A phenylalanine two residues from the C-terminus marked one edge of the binding site on the target, a sigma-70 family RNA polymerase sigma factor from Streptomyces, or possibly one domain of it. All structures and all statements about binding came from computation, not measurement.

Target sequence: MRRARISDIRIGFEAFCEANREPYVRYAEKWIDDLAEARRCVEAVFDALEPRWVSVLGTQSPAARVWKDLRAEAAHRTPDVGSPAGKFHAVLRDDQADIVLLHHDLRLPLERAARLMGLDRPIAQALLRGAERDLSERFEA

Starting minibinder: MSIADLTPEELEELFEEARRGGSSFRLIIYILVILAPEDGDLASLSPRKRAIYLAAREIYRAYKAGRREATPEEFLERVRRYLRQ

Predicted starting complex, target first:
């Protein structure tokens, strides 16, 4: 019983990593502008996550927790605001910048972008509307 | 793959998806303006990518000048114009 449950937890962690690796790398590339370093960024996030996986599964939104770690790691590896992601984060709140990057630049369907960030679709749509309003005030005033 | 790598046909699909998702054409223009590299770096881009950024800049300048909101069709025509150069 306990041994089989540990095996299921390990399989679940590996499945999470496989499902998210490619979009996480694409996102990290918007910060780092170096594919090899973007891959190392994502693997570092997964390596740090592995011993905490059971704890993270107990949170209300595991995806949101891991997404926050990914954003922090990618930003940490980025020297300045000159990257695409840095440019968006300089003028928008972090969640607004991320949903814009995922949905409009990387062209992920909104529901998939929201799931990566651990957000419900209506919240993701509200972030996009807020981003448009904030950019209109900034760029057309 | 980036929004600036899209063909005109893919851009049309993007604009329709954005409309269904509640985002406007203006937001797409702002995104392109934010993503655009400095003028010195524009010359090193692929012709399509450069055309997209230049077309977006023209639309944005019109917005700042108080002109009527441009359409996706106007944007795409400007992209095609730059591609013919």
């Amino acid at each position: 019983m306990r041994r089989a449950r540990i095996s299921d937890i390990r399989i679940g962690f590996e499945a999470f990593c496989e499902a998210n690796r490619e979009p996480y790398v694409r996102y990290a590339e918007k910060w780092i502008d170096d594919l090899a370093e973007a891959r190392r960024c994502v693997e570092a996030v997964f390596d740090a996550l592995e011993p905490r996986w059971v704890s993270v599964l107990g949170t209300q939104s595991p995806a949101a927790r891991v997404w926050k770690d990914l954003r922090a790691e990618a930003a940490h590896r980025t020297p300045d605001v000159g990257s695409p992601a840095g440019k968006f984060h300089a003028v928008l709140r972090d969640d607004q910048a991320d949903i814009v990057l995922l949905h409009h630049d990387l062209r992920l369907p909104l529901e998939r972008a929201a799931r990566l960030m651990g957000l419900d679709r209506p919240i993701a749509q509200a972030l996009l509307r807020g981003a448009e309003r904030d950019l209109s005030e900034r760029f057309e005033a | 793959m980036s929004i600036a790598d899209l063909t005109p046909e893919e851009l049309e699909e993007l604009f329709e998806e954005a409309r269904r998702g509640g985002s406007s054409f203006r937001l797409i223009i702002y995104i392109l303006v934010i993503l655009a590299p400095e003028d010195g770096d524009l010359a090193s881009l692929s012709p399509r990518k450069r055309a997209i950024y230049l077309a977006a800049r023209e639309i944005y300048r019109a917005y700042k000048a108080g002109r009527r909101e441009a359409t996706p069709e106007e944007f795409l025509e400007r992209v095609r114009r730059y591609l013919r150069q």

That phenylalanine, F139, lay beside a largely nonpolar target surface comprising F88, V100, H104 and L135. Helix 2 of the binder ran across this surface, helix 4 reached F139, and the binder's N-terminal loop met target D105 and R107. Every swap was made in the binder and judged against the working design, the best variant up to that point.

Round 1 tested Y60I in helix 4, where the tyrosine had rested against target F139 and hydrogen-bonded to its backbone. The variant's predicted affinity came out ahead of the start's, and it became the working design. I60 kept the F139 contact without the hydrogen bond, and binder V33 also reached that residue, suggesting that nonpolar packing sufficed here.

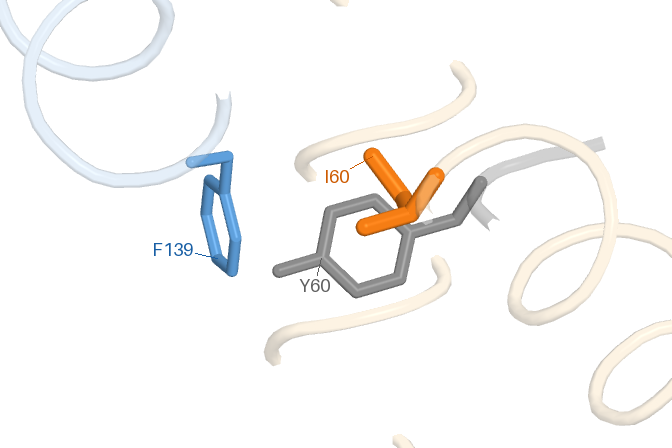
Y60I beside target F139, with the old side chain in gray, the new one in orange and target residues in blue. Dashes in these pictures mark polar contacts in a single prediction; the description keeps to bonds found in a majority of the models.

Round 2 combined M1P+S23V+L27V. Binder M1 had grazed target K30 and D105, loop residue S23 had hydrogen-bonded to target H104, and L27 in helix 2 had touched target E132. Computed affinity improved, and all three swaps were kept. In a shifted pose, the P1 backbone bonded to target R26, V23 lay against target H104 and E132, and V27 met target E132, L135 and S136. The compact valines may have seated the binder better, though no swap could be credited alone.

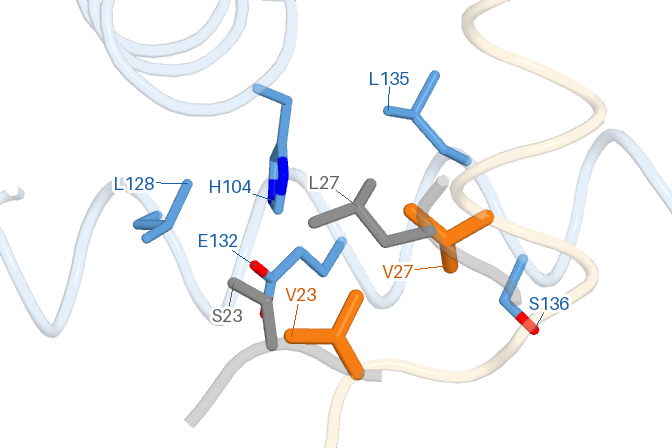
S23V+L27V with target H104, L128, E132, L135 and S136.

Round 3 examined L14W+R26H+I31M. L14 in helix 1 had touched target R107. In helix 2, binder R26 had contacted target S136 and F139 and formed a salt bridge with E140, while I31 had sat among target F88, V100, H104 and L135. Predicted binding was greatly diminished, and the set was dropped. W14 met target H104 instead, H26 kept only F139, and M31 lost V100. Losing the salt bridge and loosening the nonpolar packing could both have contributed.

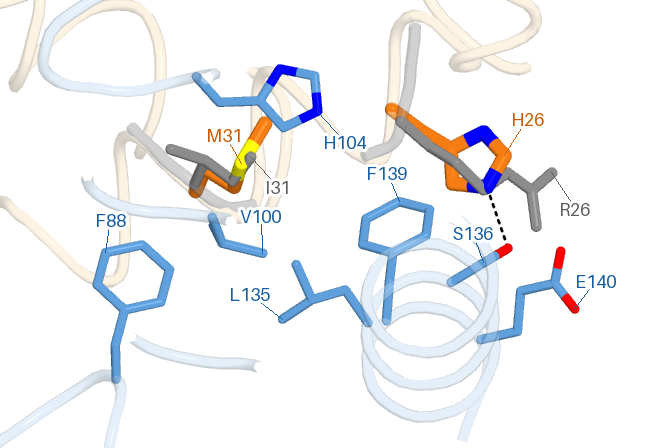
R26H+I31M with target F88, V100, H104, L135, F139 and E140.

Round 4 placed I29M+I31G+L35R in helix 2. I29 had touched target F139, I31 the cluster around target F88, and L35 target F88 and D105. The prediction pointed to a large loss in affinity, and the working design stood. The variant could not be placed reliably on the target. Removing one nonpolar side chain and putting a charge a turn away probably spoiled the helix's binding face.

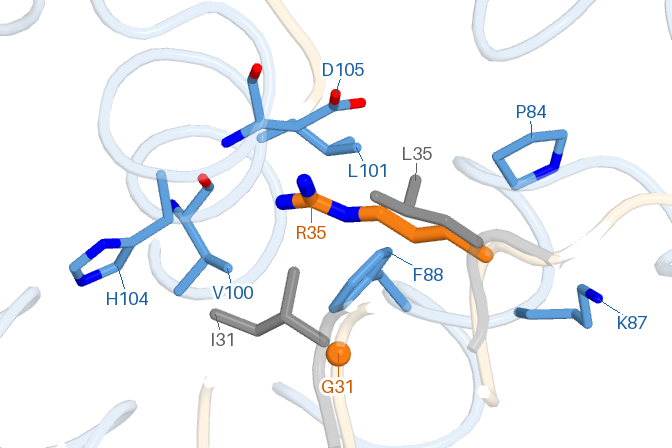
I31G+L35R, laid onto the earlier design's pose, near target F88, V100, H104 and D105.

Round 5 tested V23I, adding one carbon to the loop residue that lay against target H104 and E132. The swap appeared strongly unfavorable to modelled binding and was discarded. I23 retained H104 but lost E132, which suggested little room for a longer side chain.

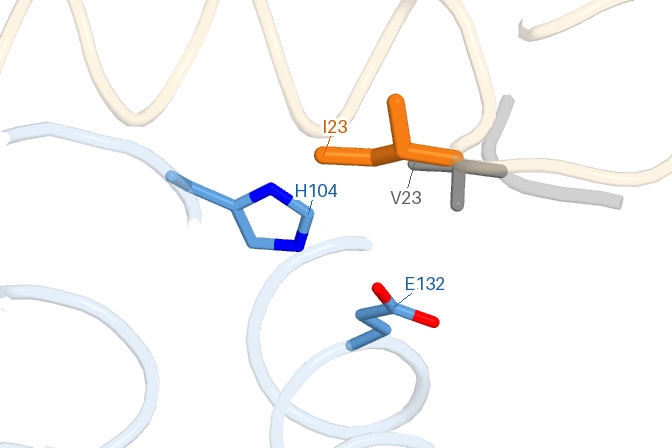
V23I with target H104 and E132.

Round 6 introduced L6E+R26H+I31M. Loop residue L6 had leaned on target R107, binder R26 had paired with target E140, and I31 had occupied the target's F88 cluster. Predicted affinity came out behind that of the working design, which was retained. E6 formed a salt bridge with R107, H26 hydrogen-bonded to E140, and M31 exchanged target L135 for D105. The new polar contacts apparently did not make up for what the three original residues had supplied.

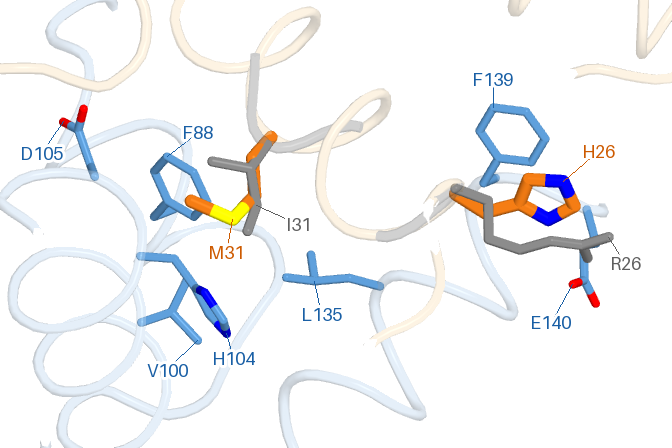
R26H+I31M with target F88, V100, H104, D105, L135, F139 and E140.

Round 7 tested P1M+I34A+A70P. The P1 backbone had bonded to target R26, I34 in helix 2 had rested on target K87 and F88, and loop residue A70 had lacked a consistent partner. Computed affinity declined, and the swaps were set aside. M1 kept its backbone bond and P70 reached target F139. A34 still bonded to K87 through its backbone but packed only against F88, a possible cost that this combination could not isolate.

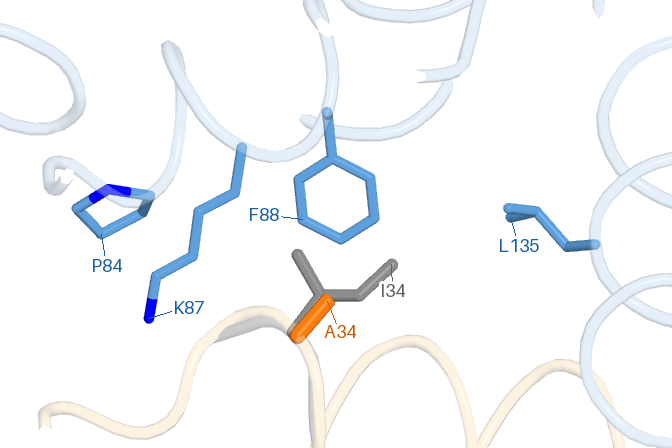
I34A with target P84, K87, F88 and L135.

Round 8 examined K64F in helix 4, where the lysine had hydrogen-bonded to the backbone of target F139 and A141. Predicted binding was sharply reduced, so the lysine stayed. F64 lay against F139 without those bonds, and several helix 2 contacts disappeared. The exposed backbone oxygens of the target's tail probably suited a positively charged donor better than an aromatic ring.

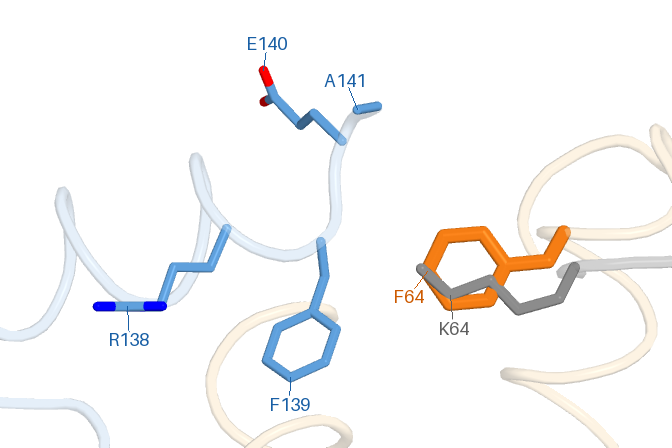
K64F with target R138, F139, E140 and A141.

Round 9 tested L35A, shortening the helix 2 residue that had touched target F88 and D105. The calculation indicated a large loss in affinity, and the swap was rejected. A35 reached only F88, and binder P1 and S2 lost their hydrogen bonds to the target, although binder E38 gained a salt bridge with target K87. Leucine's bulk seemed necessary to span F88 and D105.

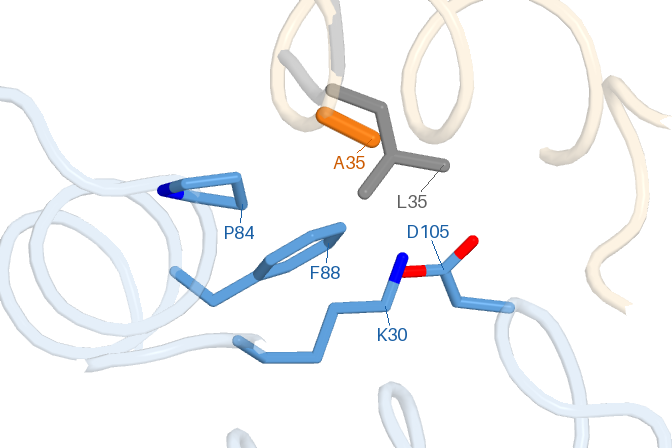
L35A with target K30, P84, F88 and D105.

Round 10 combined L14K+I34D+L35Y. L14 had contacted target R107, while I34 and L35 had both lain against target F88. The set appeared highly unfavorable to predicted binding and was not kept. No dependable bound arrangement emerged. An aspartate facing nonpolar surface, a lysine near R107 and a bulky tyrosine were all plausible causes.

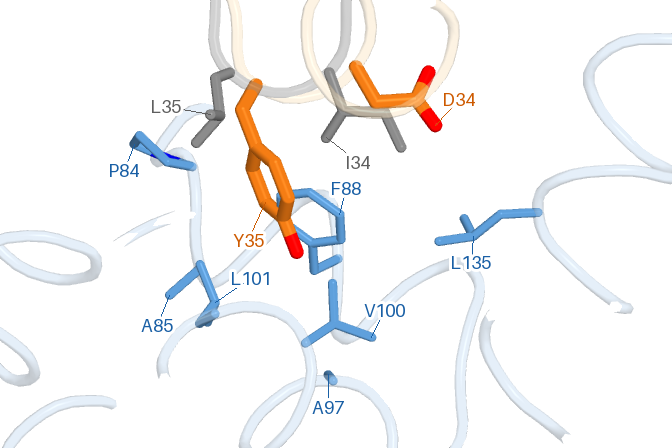
I34D+L35Y, laid onto the earlier design's pose, near target P84, F88, V100, L101 and L135.

Round 11 tested Y30K in helix 2, where the tyrosine had rested on target L135, R138 and F139. Predicted affinity came out ahead, and this variant became the working design. Binder K30 preserved all three contacts and added hydrogen bonds to the backbone of target R138 and A141. Its hydrocarbon stem probably stood in for the ring while its amine engaged the target's tail. The gain came even though binder R26 lost its salt bridge with target E140.

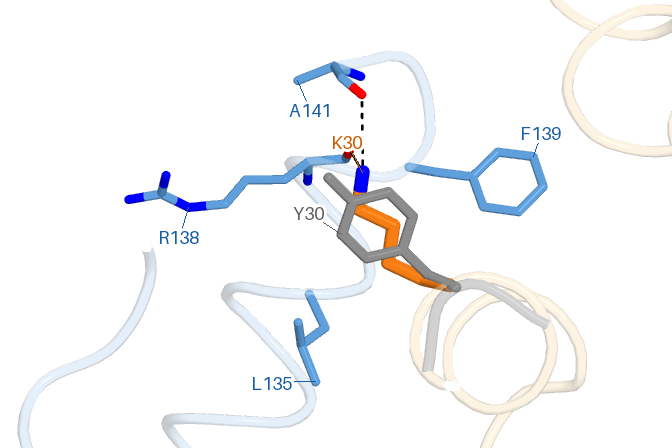
Y30K with target L135, R138, F139 and A141.

Round 12 introduced L35K at the leucine that had spanned target F88 and D105. Computed affinity declined steeply, and the leucine was retained. The model offered no trustworthy placement of the variant. Although lysine might in principle have paired with D105, a charge beside F88 was probably too costly.

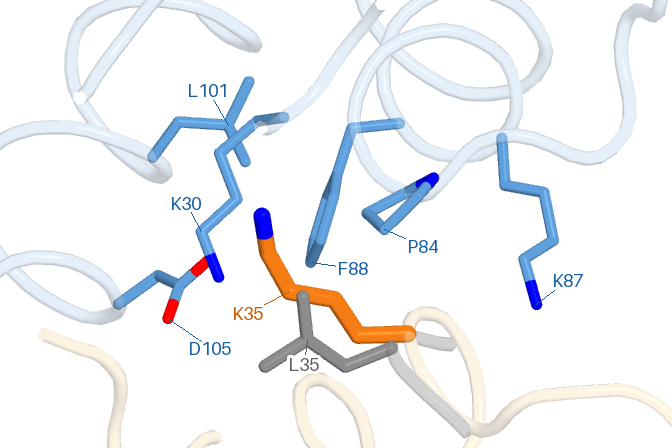
L35K, laid onto the earlier design's pose, near target K87, F88, L101 and D105.

Round 13 examined I31Y, at the isoleucine surrounded by target F88, V100, H104 and L135. Modelled binding was greatly weakened, and the working design stood. The variant's position on the target was uncertain, but a large ring with a polar tip was likely a poor match for this confined space.

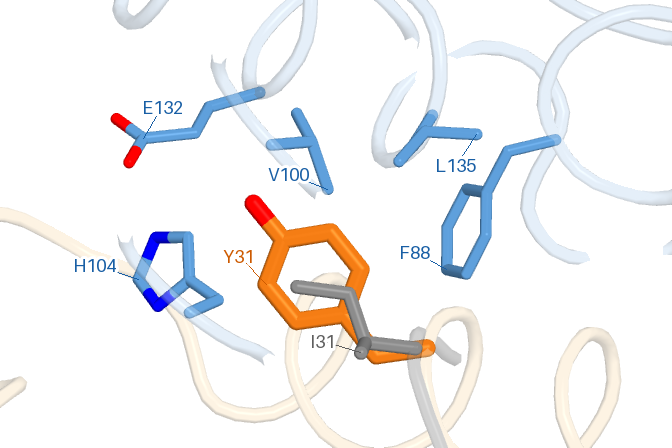
I31Y with target F88, V100, H104, E132 and L135.

Round 14 tested I29V+I31E+A36S. I29 had touched target F139, I31 had filled the target's F88 cluster, and the backbone of loop residue A36 had bonded to target K87. The prediction was a large loss in affinity, and none of the swaps was kept. No reliable complex was obtained. Burying a carboxylate at position 31 was the likeliest cause, though it was not tested alone.

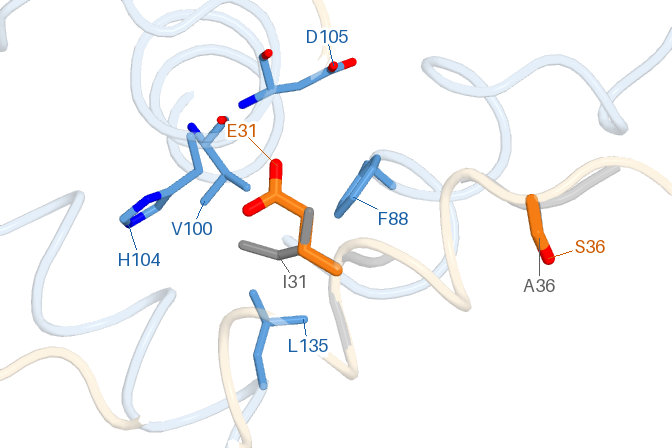
I31E+A36S, laid onto the earlier design's pose, near target F88, V100, H104, D105 and L135.

Round 15 placed I3R in the N-terminal loop, where the isoleucine had packed against target D105 and bonded to it backbone to backbone. The swap seemed very unfavorable to computed binding and was dropped. R3 bonded to target H104 instead, while binder S2 lost its bond to D105 and binder L6 left target R107. The arginine appeared to have drawn the loop out of register.

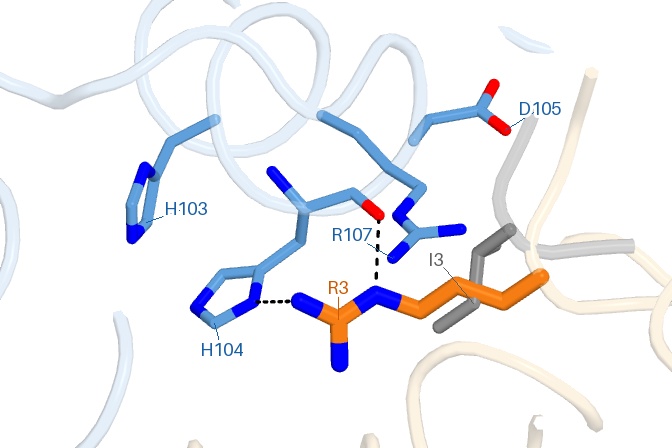
I3R with target H103, H104, D105 and R107.

Round 16 tested I28T at a helix 2 residue that had only brushed target H104. Predicted affinity came out far behind, so the isoleucine stayed. T28 made no consistent target contact, binder V23 lost target E132, and binder K30 no longer packed against target R138. Position 28's own contacts did not explain so large an effect. The isoleucine may have supported the helix or its neighbors.

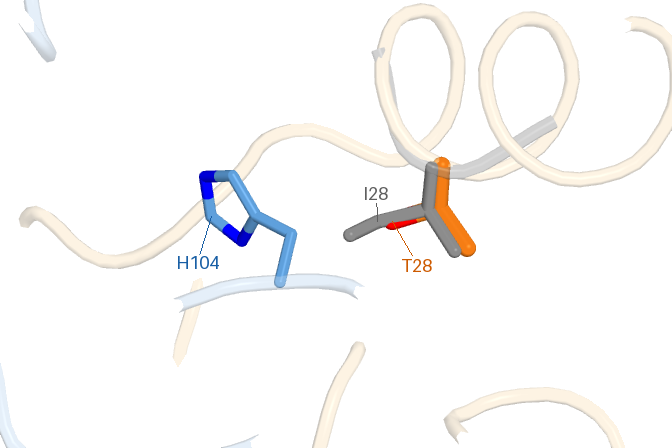
I28T with target H104.

Round 17 tested I31M alone, replacing the isoleucine set among target F88, V100, H104 and L135. Computed affinity fell far below that of the working design, which was kept. As in round 6, M31 exchanged L135 for target D105. Hydrophobicity alone seemed insufficient without isoleucine's branched shape, and this swap may also have weighed on rounds 3 and 6.

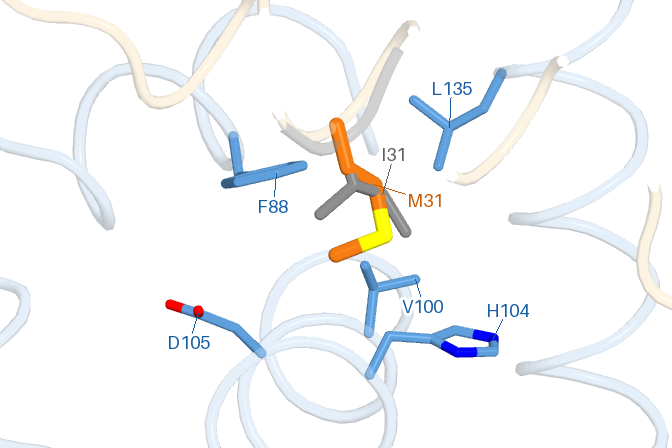
I31M with target F88, V100, H104, D105 and L135.

Round 18 examined V23F+A36L+I60L. V23 had touched target H104 and E132, the A36 backbone had bonded to target K87, and I60 had met target F139. Predicted binding was greatly diminished, and the set was discarded. All three positions kept their partners, so those contacts did not account for the result. Crowding at position 23 would have been consistent with round 5.

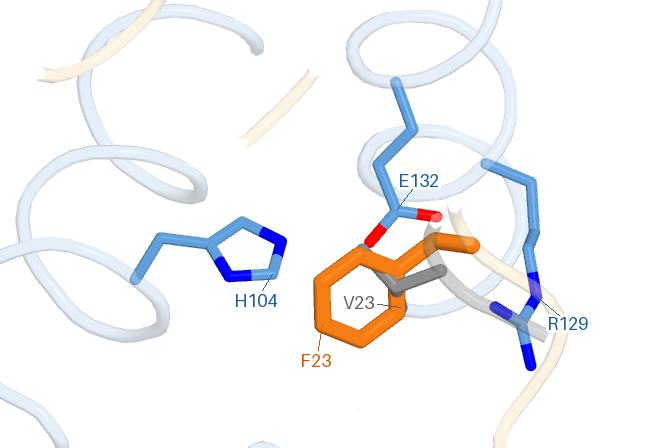
V23F with target H104, R129 and E132.

Round 19 tested S24D at a loop serine that had made only glancing contact with target S136. The prediction indicated no real difference in affinity, and the serine was retained. D24 hydrogen-bonded to S136, but binder R26 lost its bond to that residue's backbone, so the two changes may have cancelled.

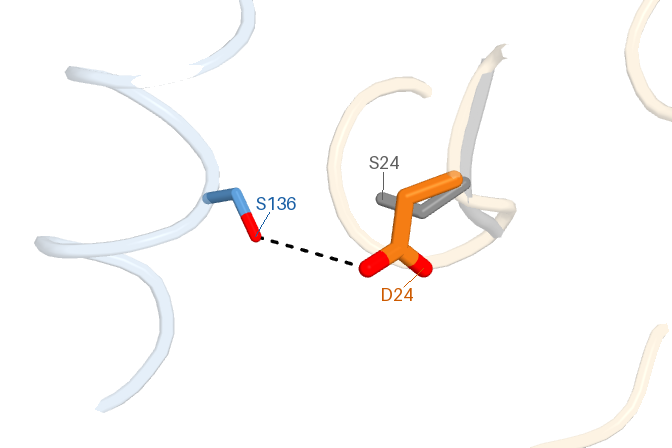
S24D with target S136.

The best design overall was the one from round 11, carrying M1P+S23V+L27V+Y30K+Y60I. Its predicted binding was far better than the start's, and its interface was modelled with confidence.

Final sequence: PSIADLTPEELEELFEEARRGGVSFRVIIKILVILAPEDGDLASLSPRKRAIYLAAREIIRAYKAGRREATPEEFLERVRRYLRQ

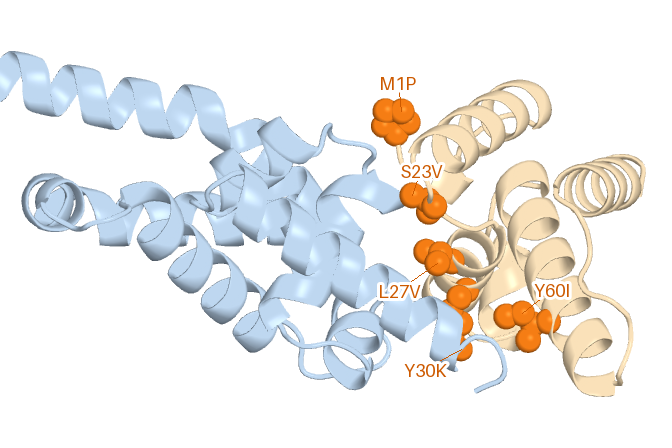
The final complex, with the target in pale blue, the binder in pale orange and side chains that differ from the start as orange spheres.

Taken together, the predictions favored a closely fitted aliphatic face on helix 2, with I31 among target F88, V100, H104 and L135, I34 against target K87 and F88, and L35 spanning target F88 and D105. Around target F139 they favored isoleucine at binder position 60 and lysines at 30 and 64, able to donate hydrogen bonds to the target's C-terminal backbone. They also favored compact valines at binder positions 23 and 27 near target E132, isoleucine at 28 despite its slight contact, and an N-terminal loop holding S2 and I3 on target D105 and L6 on target R107. On the binder, they argued against enlarging position 23, putting arginine at 3 or phenylalanine at 64, and shrinking, reshaping or charging the side chains at 31 and 35.